# Fitting a minibinder to a SnoaL-like protein

The surface this binder covers is a stretch of beta sheet, bordered by helix and by a proline-rich loop. It belongs to a SnoaL-like domain-containing protein from Burkholderiales. Nothing here has been tested in an assay: every structure and every effect on binding is a model's prediction.

The target sequence: MKEQPVTNYAEHPAVGQVIASFAALDPRDHAFSAGLIAPQGTWLRQGKILKGSAEARAALDDRPVNRATCHLVTNVRLELKDDDHVAGTYYLTAFQAITDSASTPPEPRLAAILECRDQLERAGDMWHITDKRSRRMMPPAIASAAR

The starting minibinder, 64 residues long: MKKIFEVIPKEIKPKKLKDGKFIYKVKLVIELEDGKKKTFYFTAKNLADMSKKIKKITEDILKN

Computed backbone of the complex, before any changes:
Amino acid sequence: MKEQPVTNYAEHPAVGQVIASFAALDPRDHAFSAGLIAPQGTWLRQGKILKGSAEARAALDDRPVNRATCHLVTNVRLELKDDDHVAGTYYLTAFQAITDSASTPPEPRLAAILECRDQLERAGDMWHITDKRSRRMMPPAIASAAR
Amino acid sequence: MKKIFEVIPKEIKPKKLKDGKFIYKVKLVIELEDGKKKTFYFTAKNLADMSKKIKKITEDILKN
């Protein structure tokens, strides 16, 4: 990887991996999304630590088939630790719509806004996620009540 | 040159078609780092289609 000026999230190849890891969930390409996790990588997802791409794949395959999603990754910032190691921070906004009946349009709703941090390591010409974790920023309405 | 600060689908409204299928009408607001806001209106067959179209819109903005 040549060192070049990095403009925000569009130019560095690790940015593409961060974005793809969530974007591929919407068409349910779970093999691709899980494959971005290193074999010895970790993913803190929904309160559980998934170890390696195989556990990530199994967890993703359990996603309900009647739930459609839209994952939007924004505000990607990179910390270039060295030529082979990068940390990325970003926000994830997730929408979902659940189909309960063929005659009723599913209602899209905001499911979560997460602050996310990925650790990435170069493996040849590719970048793998060695740790992926998040913190929920937009909790349910009860958390917005300042009392 | 341009940088995107925030991408917000402000409205995502389902609408039933004649054949019983649904589409979503989307109002998307994108805020750039310079404070300018751009609004886009489009339809999407489902949320995965919405995600793809939003990605295309953001890519086009970043190219200009």
């Amino acid at each position: 990887m040549k060192e070049q000026p990095v403009t925000n999230y569009a130019e560095h190849p690790a940015v593409g991996q961060v974005i793809a890891s969530f974007a591929a969930l919407d068409p349910r390409d779970h093999a691709f999304s899980a494959g971005l996790i290193a074999p010895q990588g970790t993913w803190l997802r929904q309160g559980k630590i998934l170890k390696g791409s195989a556990e990530a794949r199994a967890a993703l395959d359990d996603r309900p088939v009647n739930r459609a999603t839209c994952h939007l990754v924004t505000n990607v910032r990179l910390e270039l630790k060295d030529d082979d190691h990068v940390a990325g921070t970003y926000y994830l906004t997730a929408f979902q719509a659940i189909t309960d009946s063929a005659s009723t349009p599913p209602e899209p709703r905001l499911a979560a806004i997460l602050e996310c941090r990925d650790q990435l390591e170069r493996a040849g010409d590719m970048w793998h996620i060695t740790d992926k974790r998040s913190r929920r920023m937009m909790p349910p309405a009860i958390a917005s009540a300042a009392r | 040159m341009k940088k995107i600060f925030e991408v917000i689908p402000k409205e995502i409204k389902p609408k039933k078609l004649k054949d019983g299928k649904f589409i979503y009408k989307v109002k998307l607001v994108i805020e750039l780092e310079d404070g300018k806001k751009k609004t886009f209106y489009f339809t999407a067959k489902n949320l995965a289609d919405m995600s793809k179209k939003i990605k295309k819109i953001t890519e086009d903005i970043l190219k200009n």

The starting design is the first lead, and the model cannot place it on the target with any certainty. Each round edits the current lead and is compared with it.

## 1. What does arginine in place of Pro14 do?

Computed binding goes down. The edit swaps a rigid ring in the binder's first strand for a long, positively charged side chain. Neither version has a reliable placement on the target, so contacts cannot explain the drop. Proline stays.

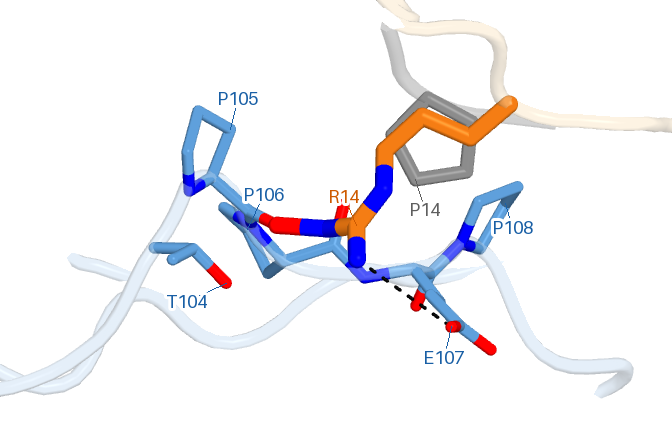
Arginine (orange) in place of binder Pro14 (gray), with target residues Thr104 to Pro108 in blue. Here and below, any dashes link polar atoms that lie close in one sampled model; only those that persist from model to model count as bonds in the text.

## 2. How does arginine in place of Tyr24 fare?

Predicted binding is reduced. The binder's second strand loses an aromatic ring and gains a charge, but with the placement still uncertain, it is unclear which matters. The edit is dropped.

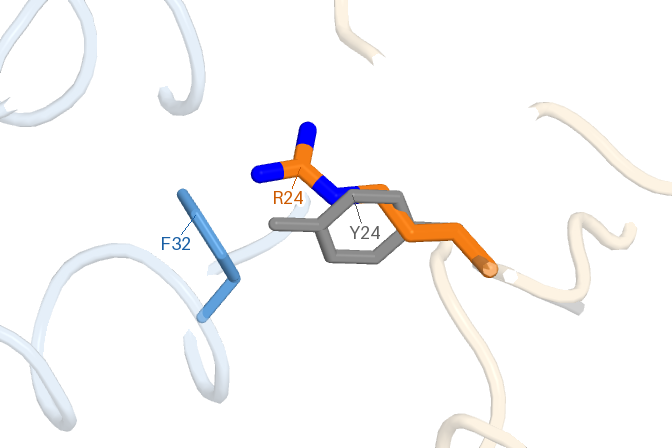
Arginine in place of binder Tyr24, in an overlay showing target Phe32.

## 3. What about valine in place of Leu47 and isoleucine in place of Leu62?

This variant is expected to be a weaker binder. Both edits put beta-branched side chains into the binder's helix, where leucine is generally more comfortable. That may contribute, though there are no dependable contacts to consult and neither edit is isolated. Both leucines stay.

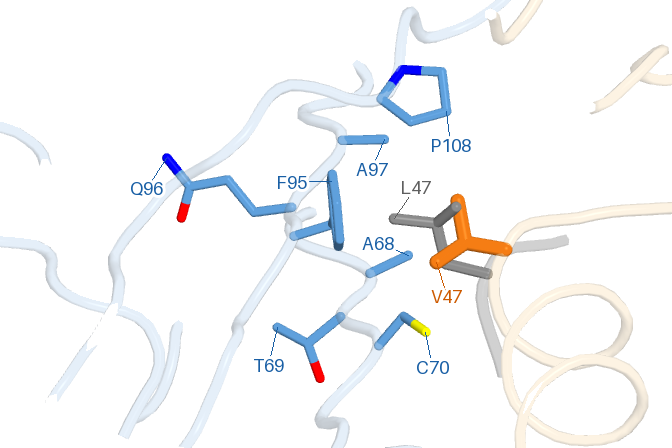
Valine in place of binder Leu47, with target Ala68 to Cys70, Phe95 to Ala97 and Pro108.

## 4. What comes of alanine in place of Leu47 and glycine in place of Ala48?

Computed binding falls, and the pair is discarded. These neighboring helix positions both lose nonpolar bulk, and glycine tends to loosen a helix. Either could be the cost, but the complex remains too uncertain to say.

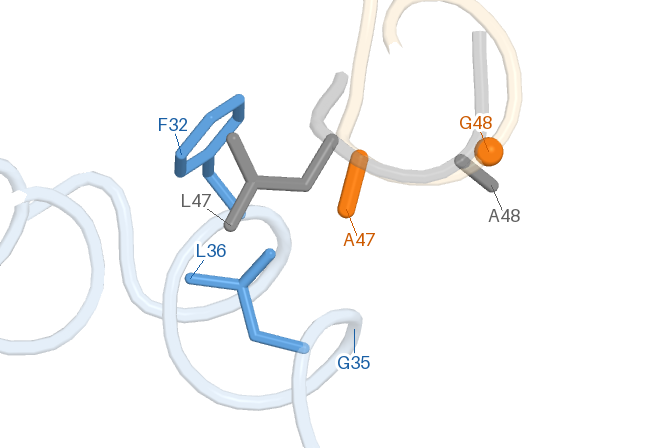
Alanine and glycine in place of binder Leu47 and Ala48, in an overlay showing target Phe32, Gly35 and Leu36.

## 5. Does tryptophan in place of Phe22 make a difference?

It reduces predicted binding. This second-strand position stays aromatic but takes on a larger double ring. The binder still finds no definite seat, which leaves the result unexplained, and phenylalanine is retained.

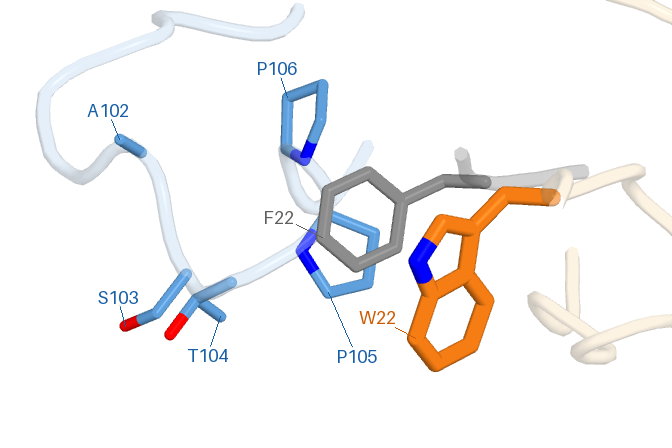
Tryptophan in place of binder Phe22, with target Ala102 to Pro106.

## 6. How do serine in place of Lys16 and asparagine in place of Leu47 compare?

Computed binding goes down. The first strand gives up a positive charge while the helix trades a hydrophobic side chain for a polar one. No trustworthy interface is available to tell these effects apart, and neither edit is kept.

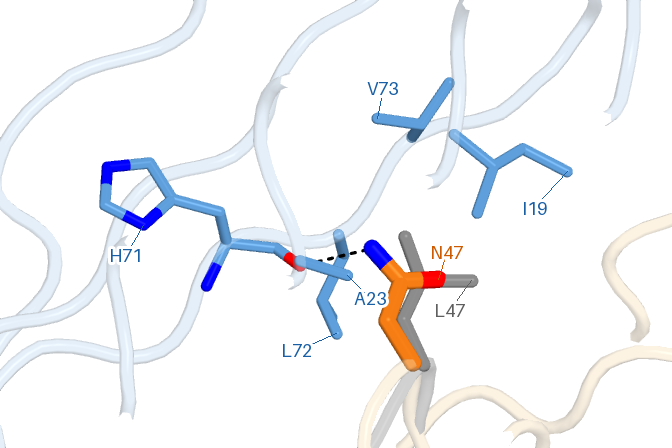
Asparagine in place of binder Leu47, in an overlay showing target Ile19, Ala23 and His71 to Val73.

## 7. What about arginine in place of Lys16 and methionine in place of Leu47?

Predicted binding is essentially unchanged. These are the positions from round 6, but now the strand keeps its charge and the helix keeps a sizable hydrophobic side chain, which may be why the pair is tolerated. The placement remains unresolved, and the current lead stands.

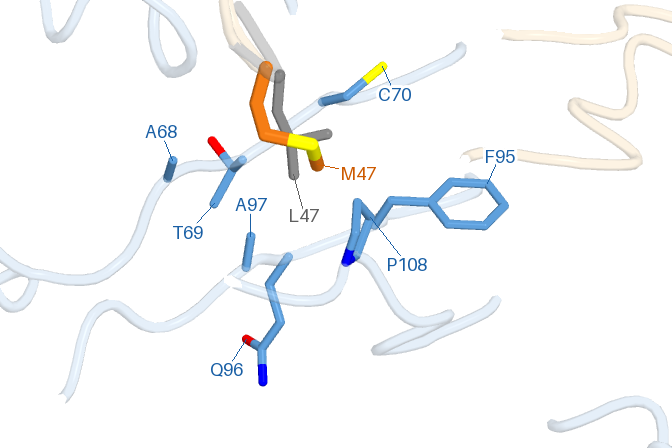
Methionine in place of binder Leu47, with target Ala68 to Cys70, Phe95 to Ala97 and Pro108.

## 8. What does glutamate in place of Lys3 do?

Computed binding stays about level. Reversing this charge in the binder's N-terminal loop does not settle it onto the target, so the starting design remains the current lead.

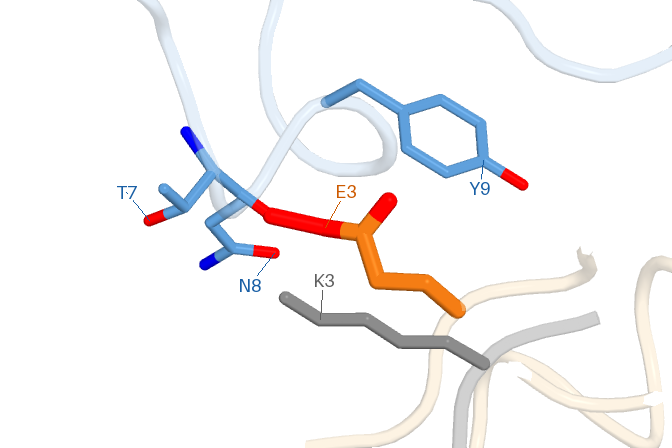
Glutamate in place of binder Lys3, with target Thr7, Asn8 and Tyr9.

## 9. How does methionine in place of Ile8 fare?

Computed binding goes up sharply. The binder now has a well-defined placement, with Met8 in its first strand resting against Phe95 on the target's sheet. Isoleucine branches close to the backbone, whereas methionine is longer and more flexible, with a sulfur that suits aromatic rings. That reach plausibly lets it fit against Phe95. The edit is carried forward into the current lead.

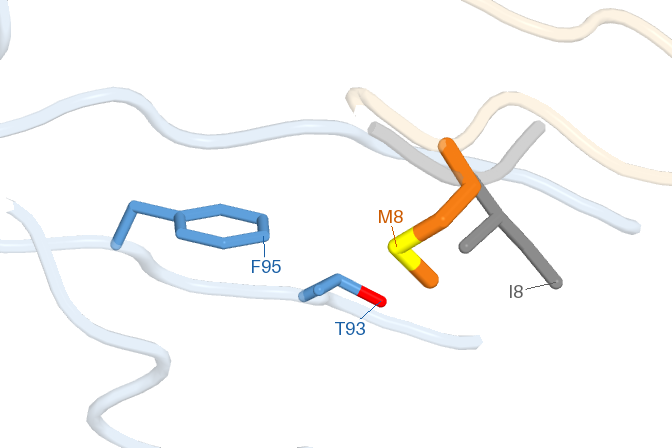
Methionine in place of binder Ile8, with target Thr93 and Phe95.

## 10. What comes of glutamine in place of Leu47 and tyrosine in place of Ala48?

The variant is expected to be a far weaker binder. In the current lead, Leu47 nestles among target Ala68, Thr69, Gln96, Ala97 and Pro108, while Ala48 lies against target Asp26. With both edits, the model loses its clear placement. Burying a polar amide could be responsible, as could forcing a large ring into a methyl group's space. Both edits are dropped.

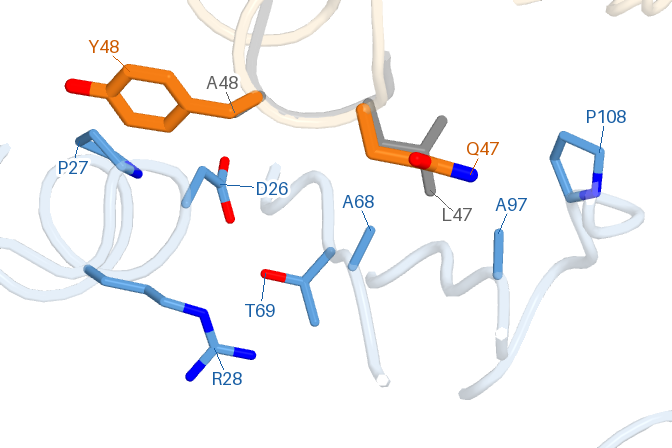
Glutamine and tyrosine in place of binder Leu47 and Ala48, in an overlay showing target Asp26, Ala68, Thr69, Ala97 and Pro108.

## 11. What about histidine in place of Phe5 and leucine in place of Tyr24?

Predicted binding is greatly reduced. Binder Phe5, in the first strand, makes a backbone hydrogen bond to target Asn75. Binder Tyr24 hydrogen-bonds to the backbone of target Pro106 and leans on Pro108. The variant has no reliable placement and is set aside. Leucine lacks tyrosine's hydroxyl and flat ring, a plausible loss beside this loop, but the histidine may share the blame.

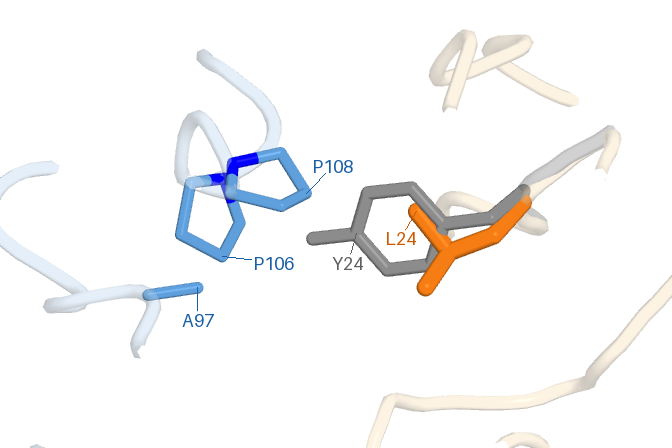
Leucine in place of binder Tyr24, in an overlay showing target Ala97, Pro106 and Pro108.

## 12. Does isoleucine in place of Phe22 make a difference?

Computed binding goes down. Either side chain touches target Pro105, and the variant even adds a contact between binder Leu62 and target Tyr9, so the contacts alone do not explain it. A flat phenyl ring may stack better on proline, although round 5, on an earlier lead, suggests that not every aromatic will do. Phe22 stays.

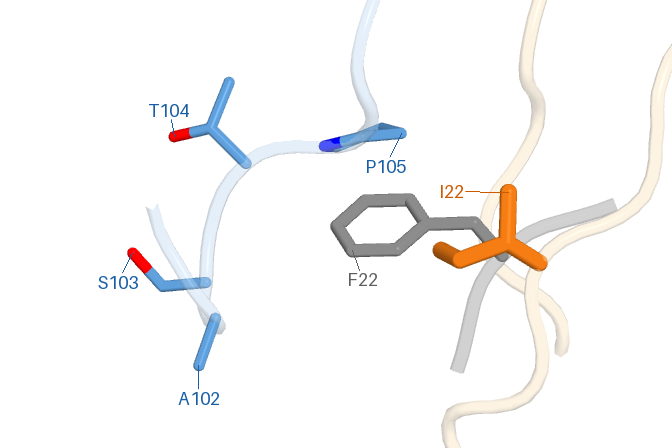
Isoleucine in place of binder Phe22, with target Ala102 to Pro105.

## 13. What does serine in place of Glu6 do?

Predicted binding is improved. Neither residue at this first-strand position holds a lasting contact with the target, so the gain has no direct explanation at the interface. Removing a negative charge or shortening the side chain may act indirectly. Ser6 joins Met8 in the current lead.

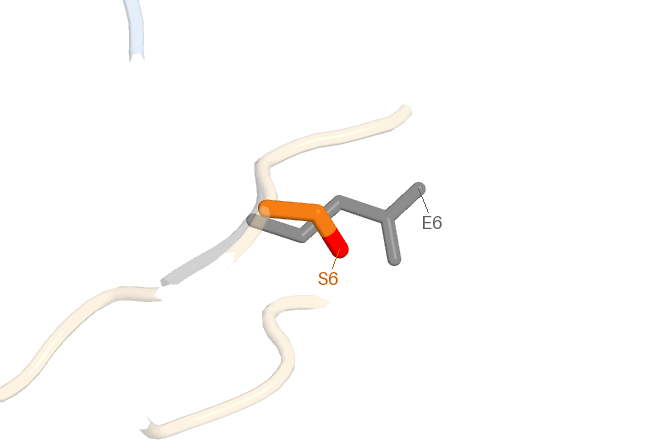
Serine in place of binder Glu6, with no target residue near enough to draw.

## 14. How do valine in place of Phe5 and valine in place of Leu28 compare?

Together they make for an expected weaker binder. Position 5 loses its backbone hydrogen bond to target Asn75, and the valine only grazes Thr74 and Asn75. Binder Ile4 picks up a backbone bond to Asn75, and binder Val7 meets target Leu72, but these apparently do not compensate. Position 28, in the second strand, has no persistent target contact either way, though it could affect the binder's own fold. Neither edit is kept.

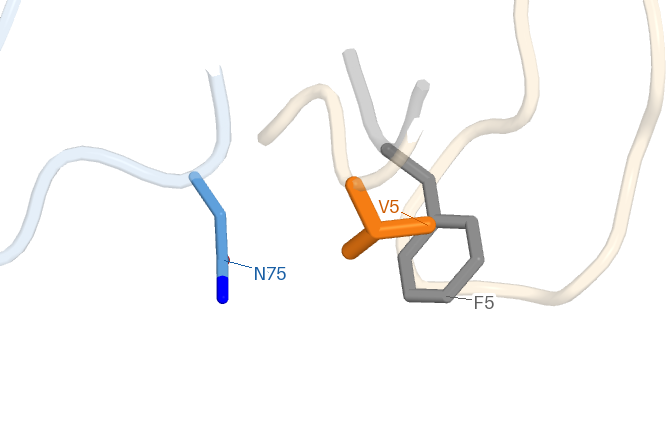
Valine in place of binder Phe5, with target Asn75.

## 15. How does glutamine in place of Ser51 fare?

Computed binding drops steeply. Ser51, on the binder's helix, hydrogen-bonds to target Asp26 and fits closely against both Asp26 and Cys70. With glutamine, the binder's position becomes uncertain. Glutamine can form hydrogen bonds too, so its extra length is the likelier problem. Serine stays.

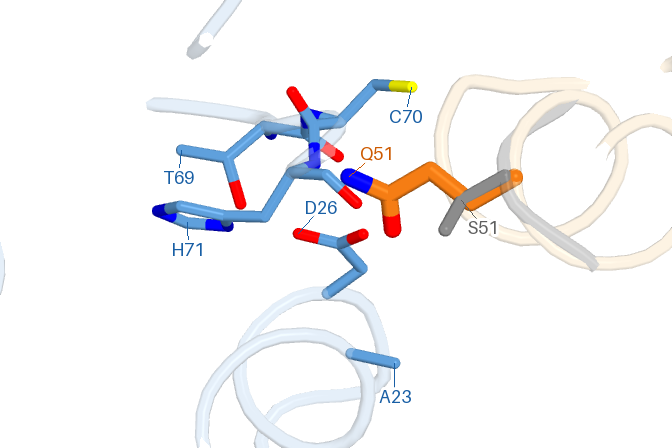
Glutamine in place of binder Ser51, in an overlay showing target Ala23, Asp26 and Thr69 to His71.

## 16. What comes of asparagine in place of Lys3 and alanine in place of Val7?

Predicted binding is greatly improved. Where Lys3 has no stable contact, Asn3 rests on target Asn75 and hydrogen-bonds to the backbone of Val76. In the binder's first strand, Val7 presses on target Thr74, while the smaller Ala7 merely brushes Leu72 and Thr74.

The residues between the edits gain contacts too. Binder Ile4 now sits against target Thr74 and pairs backbone to backbone with Asn75, and the backbone of binder Phe5 bonds to Thr74. Asparagine may anchor this segment while alanine makes room for it, but neither edit is tested alone. Both enter the current lead.

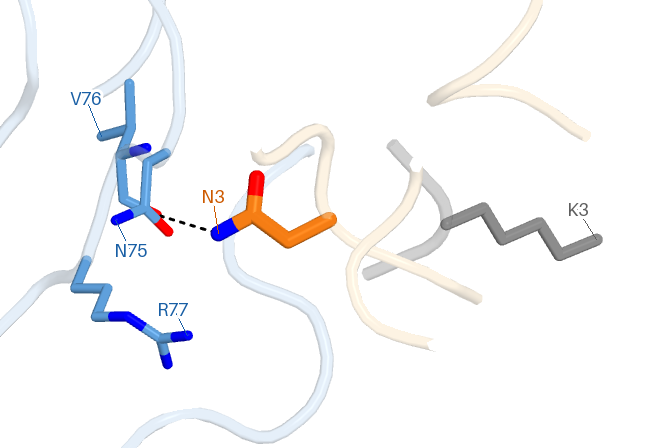
Asparagine in place of binder Lys3, with target Asn75, Val76 and Arg77.

## 17. What does lysine in place of Ile4 do?

It sends computed binding far down. Ile4's packing against target Thr74 and its backbone bond to Asn75 give way to a lysine lying against target Arg77, positive charge beside positive charge. Binder Asn3 loses its hold on target Asn75 and Val76, and the backbone bond from binder Phe5 shifts from Thr74 back to Asn75. Repulsion and lost packing probably dislodge the whole segment, and the edit is rejected.

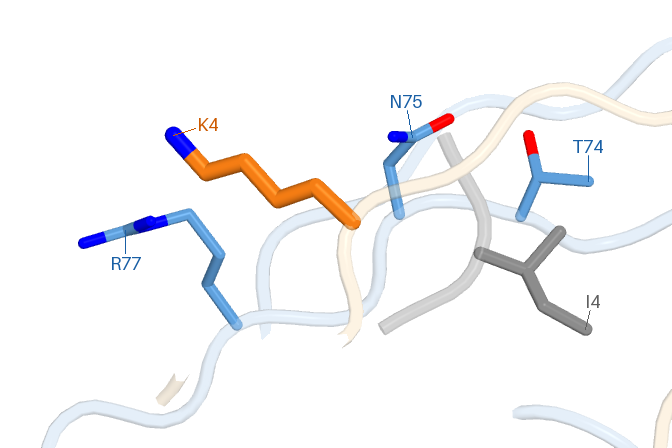
Lysine in place of binder Ile4, with target Thr74, Asn75 and Arg77.

## 18. What about glutamine in place of Leu47 on its own?

The result is expected to be a much weaker binder. Leucine's fit among target Ala68, Thr69, Gln96, Ala97 and Pro108 is replaced by an ill-defined complex. Unlike round 10, this isolates the glutamine, and it suggests that the patch needs a nonpolar partner. Leucine is retained.

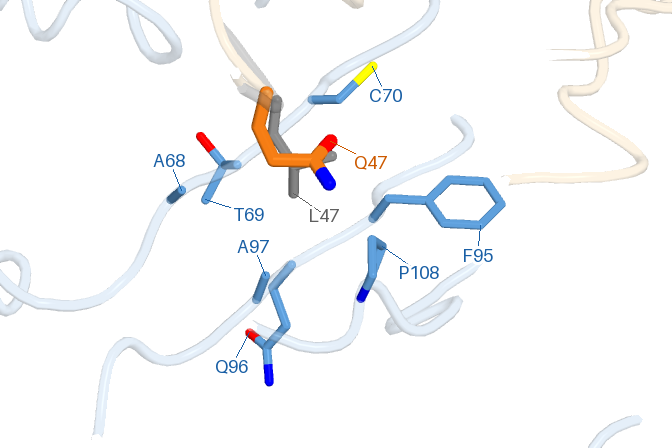
Glutamine in place of binder Leu47, in an overlay showing target Ala68 to Cys70, Phe95 to Ala97 and Pro108.

## 19. Does asparagine in place of Ser51 make a difference?

Predicted binding is severely reduced. Serine's hydrogen bond to target Asp26 and its fit against Cys70 give way to an uncertain placement. Asparagine is shorter than glutamine but still bulkier than serine, so both results point to a tight space suited to a small hydroxyl. The current lead stands.

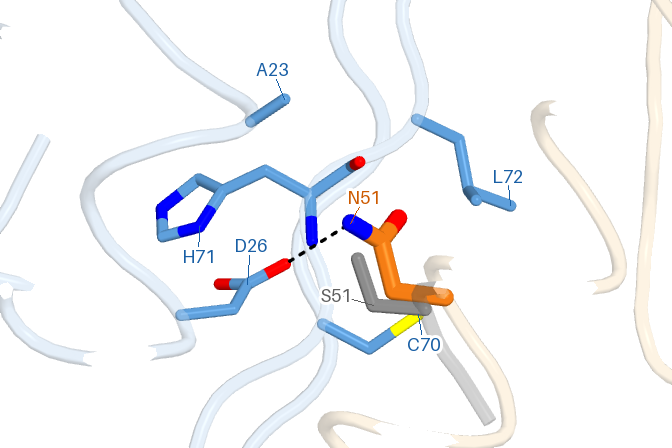
Asparagine in place of binder Ser51, with target Ala23, Asp26 and Cys70 to Leu72.

## The resulting design

The best design is the one from round 16, with asparagine in place of Lys3, serine in place of Glu6, alanine in place of Val7 and methionine in place of Ile8. Its predicted binding is far better than the starting design's, and its interface is modelled with confidence.

Its sequence: MKNIFSAMPKEIKPKKLKDGKFIYKVKLVIELEDGKKKTFYFTAKNLADMSKKIKKITEDILKN

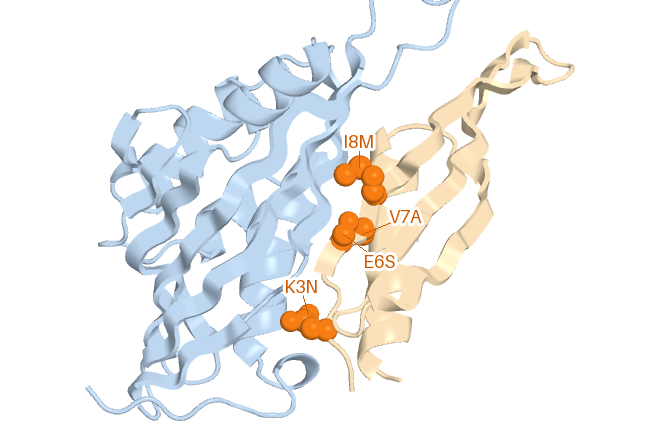
The whole complex, with the target pale blue, the binder pale orange and the side chains that differ from the start as orange spheres.

## What this target wants from a binder

On the target's sheet, the predictions favor a flexible hydrophobic side chain against Phe95. Binder Met8 supplies it, with Pro9 and Ile12 touching the same ring. Along target Thr74 to Val76, they favor hydrogen bonds involving the backbone, seen with the combination of binder Asn3 and a small Ala7, around a nonpolar Ile4 and Phe5. Serine is preferred to glutamate at binder position 6, for reasons the contacts do not reveal.

At the target's proline-rich loop, the favored design presents the aromatic rings of Phe22 and Tyr24. On the binder's helix, the predictions favor a leucine-sized hydrophobic residue at 47, where methionine appears tolerated in an early paired edit, and a small serine at 51 to bond with target Asp26.

The predictions argue against a positive charge at binder position 4 beside target Arg77, a polar amide at 47, a bulkier amide at 51, and swapping Phe22 for either isoleucine or tryptophan.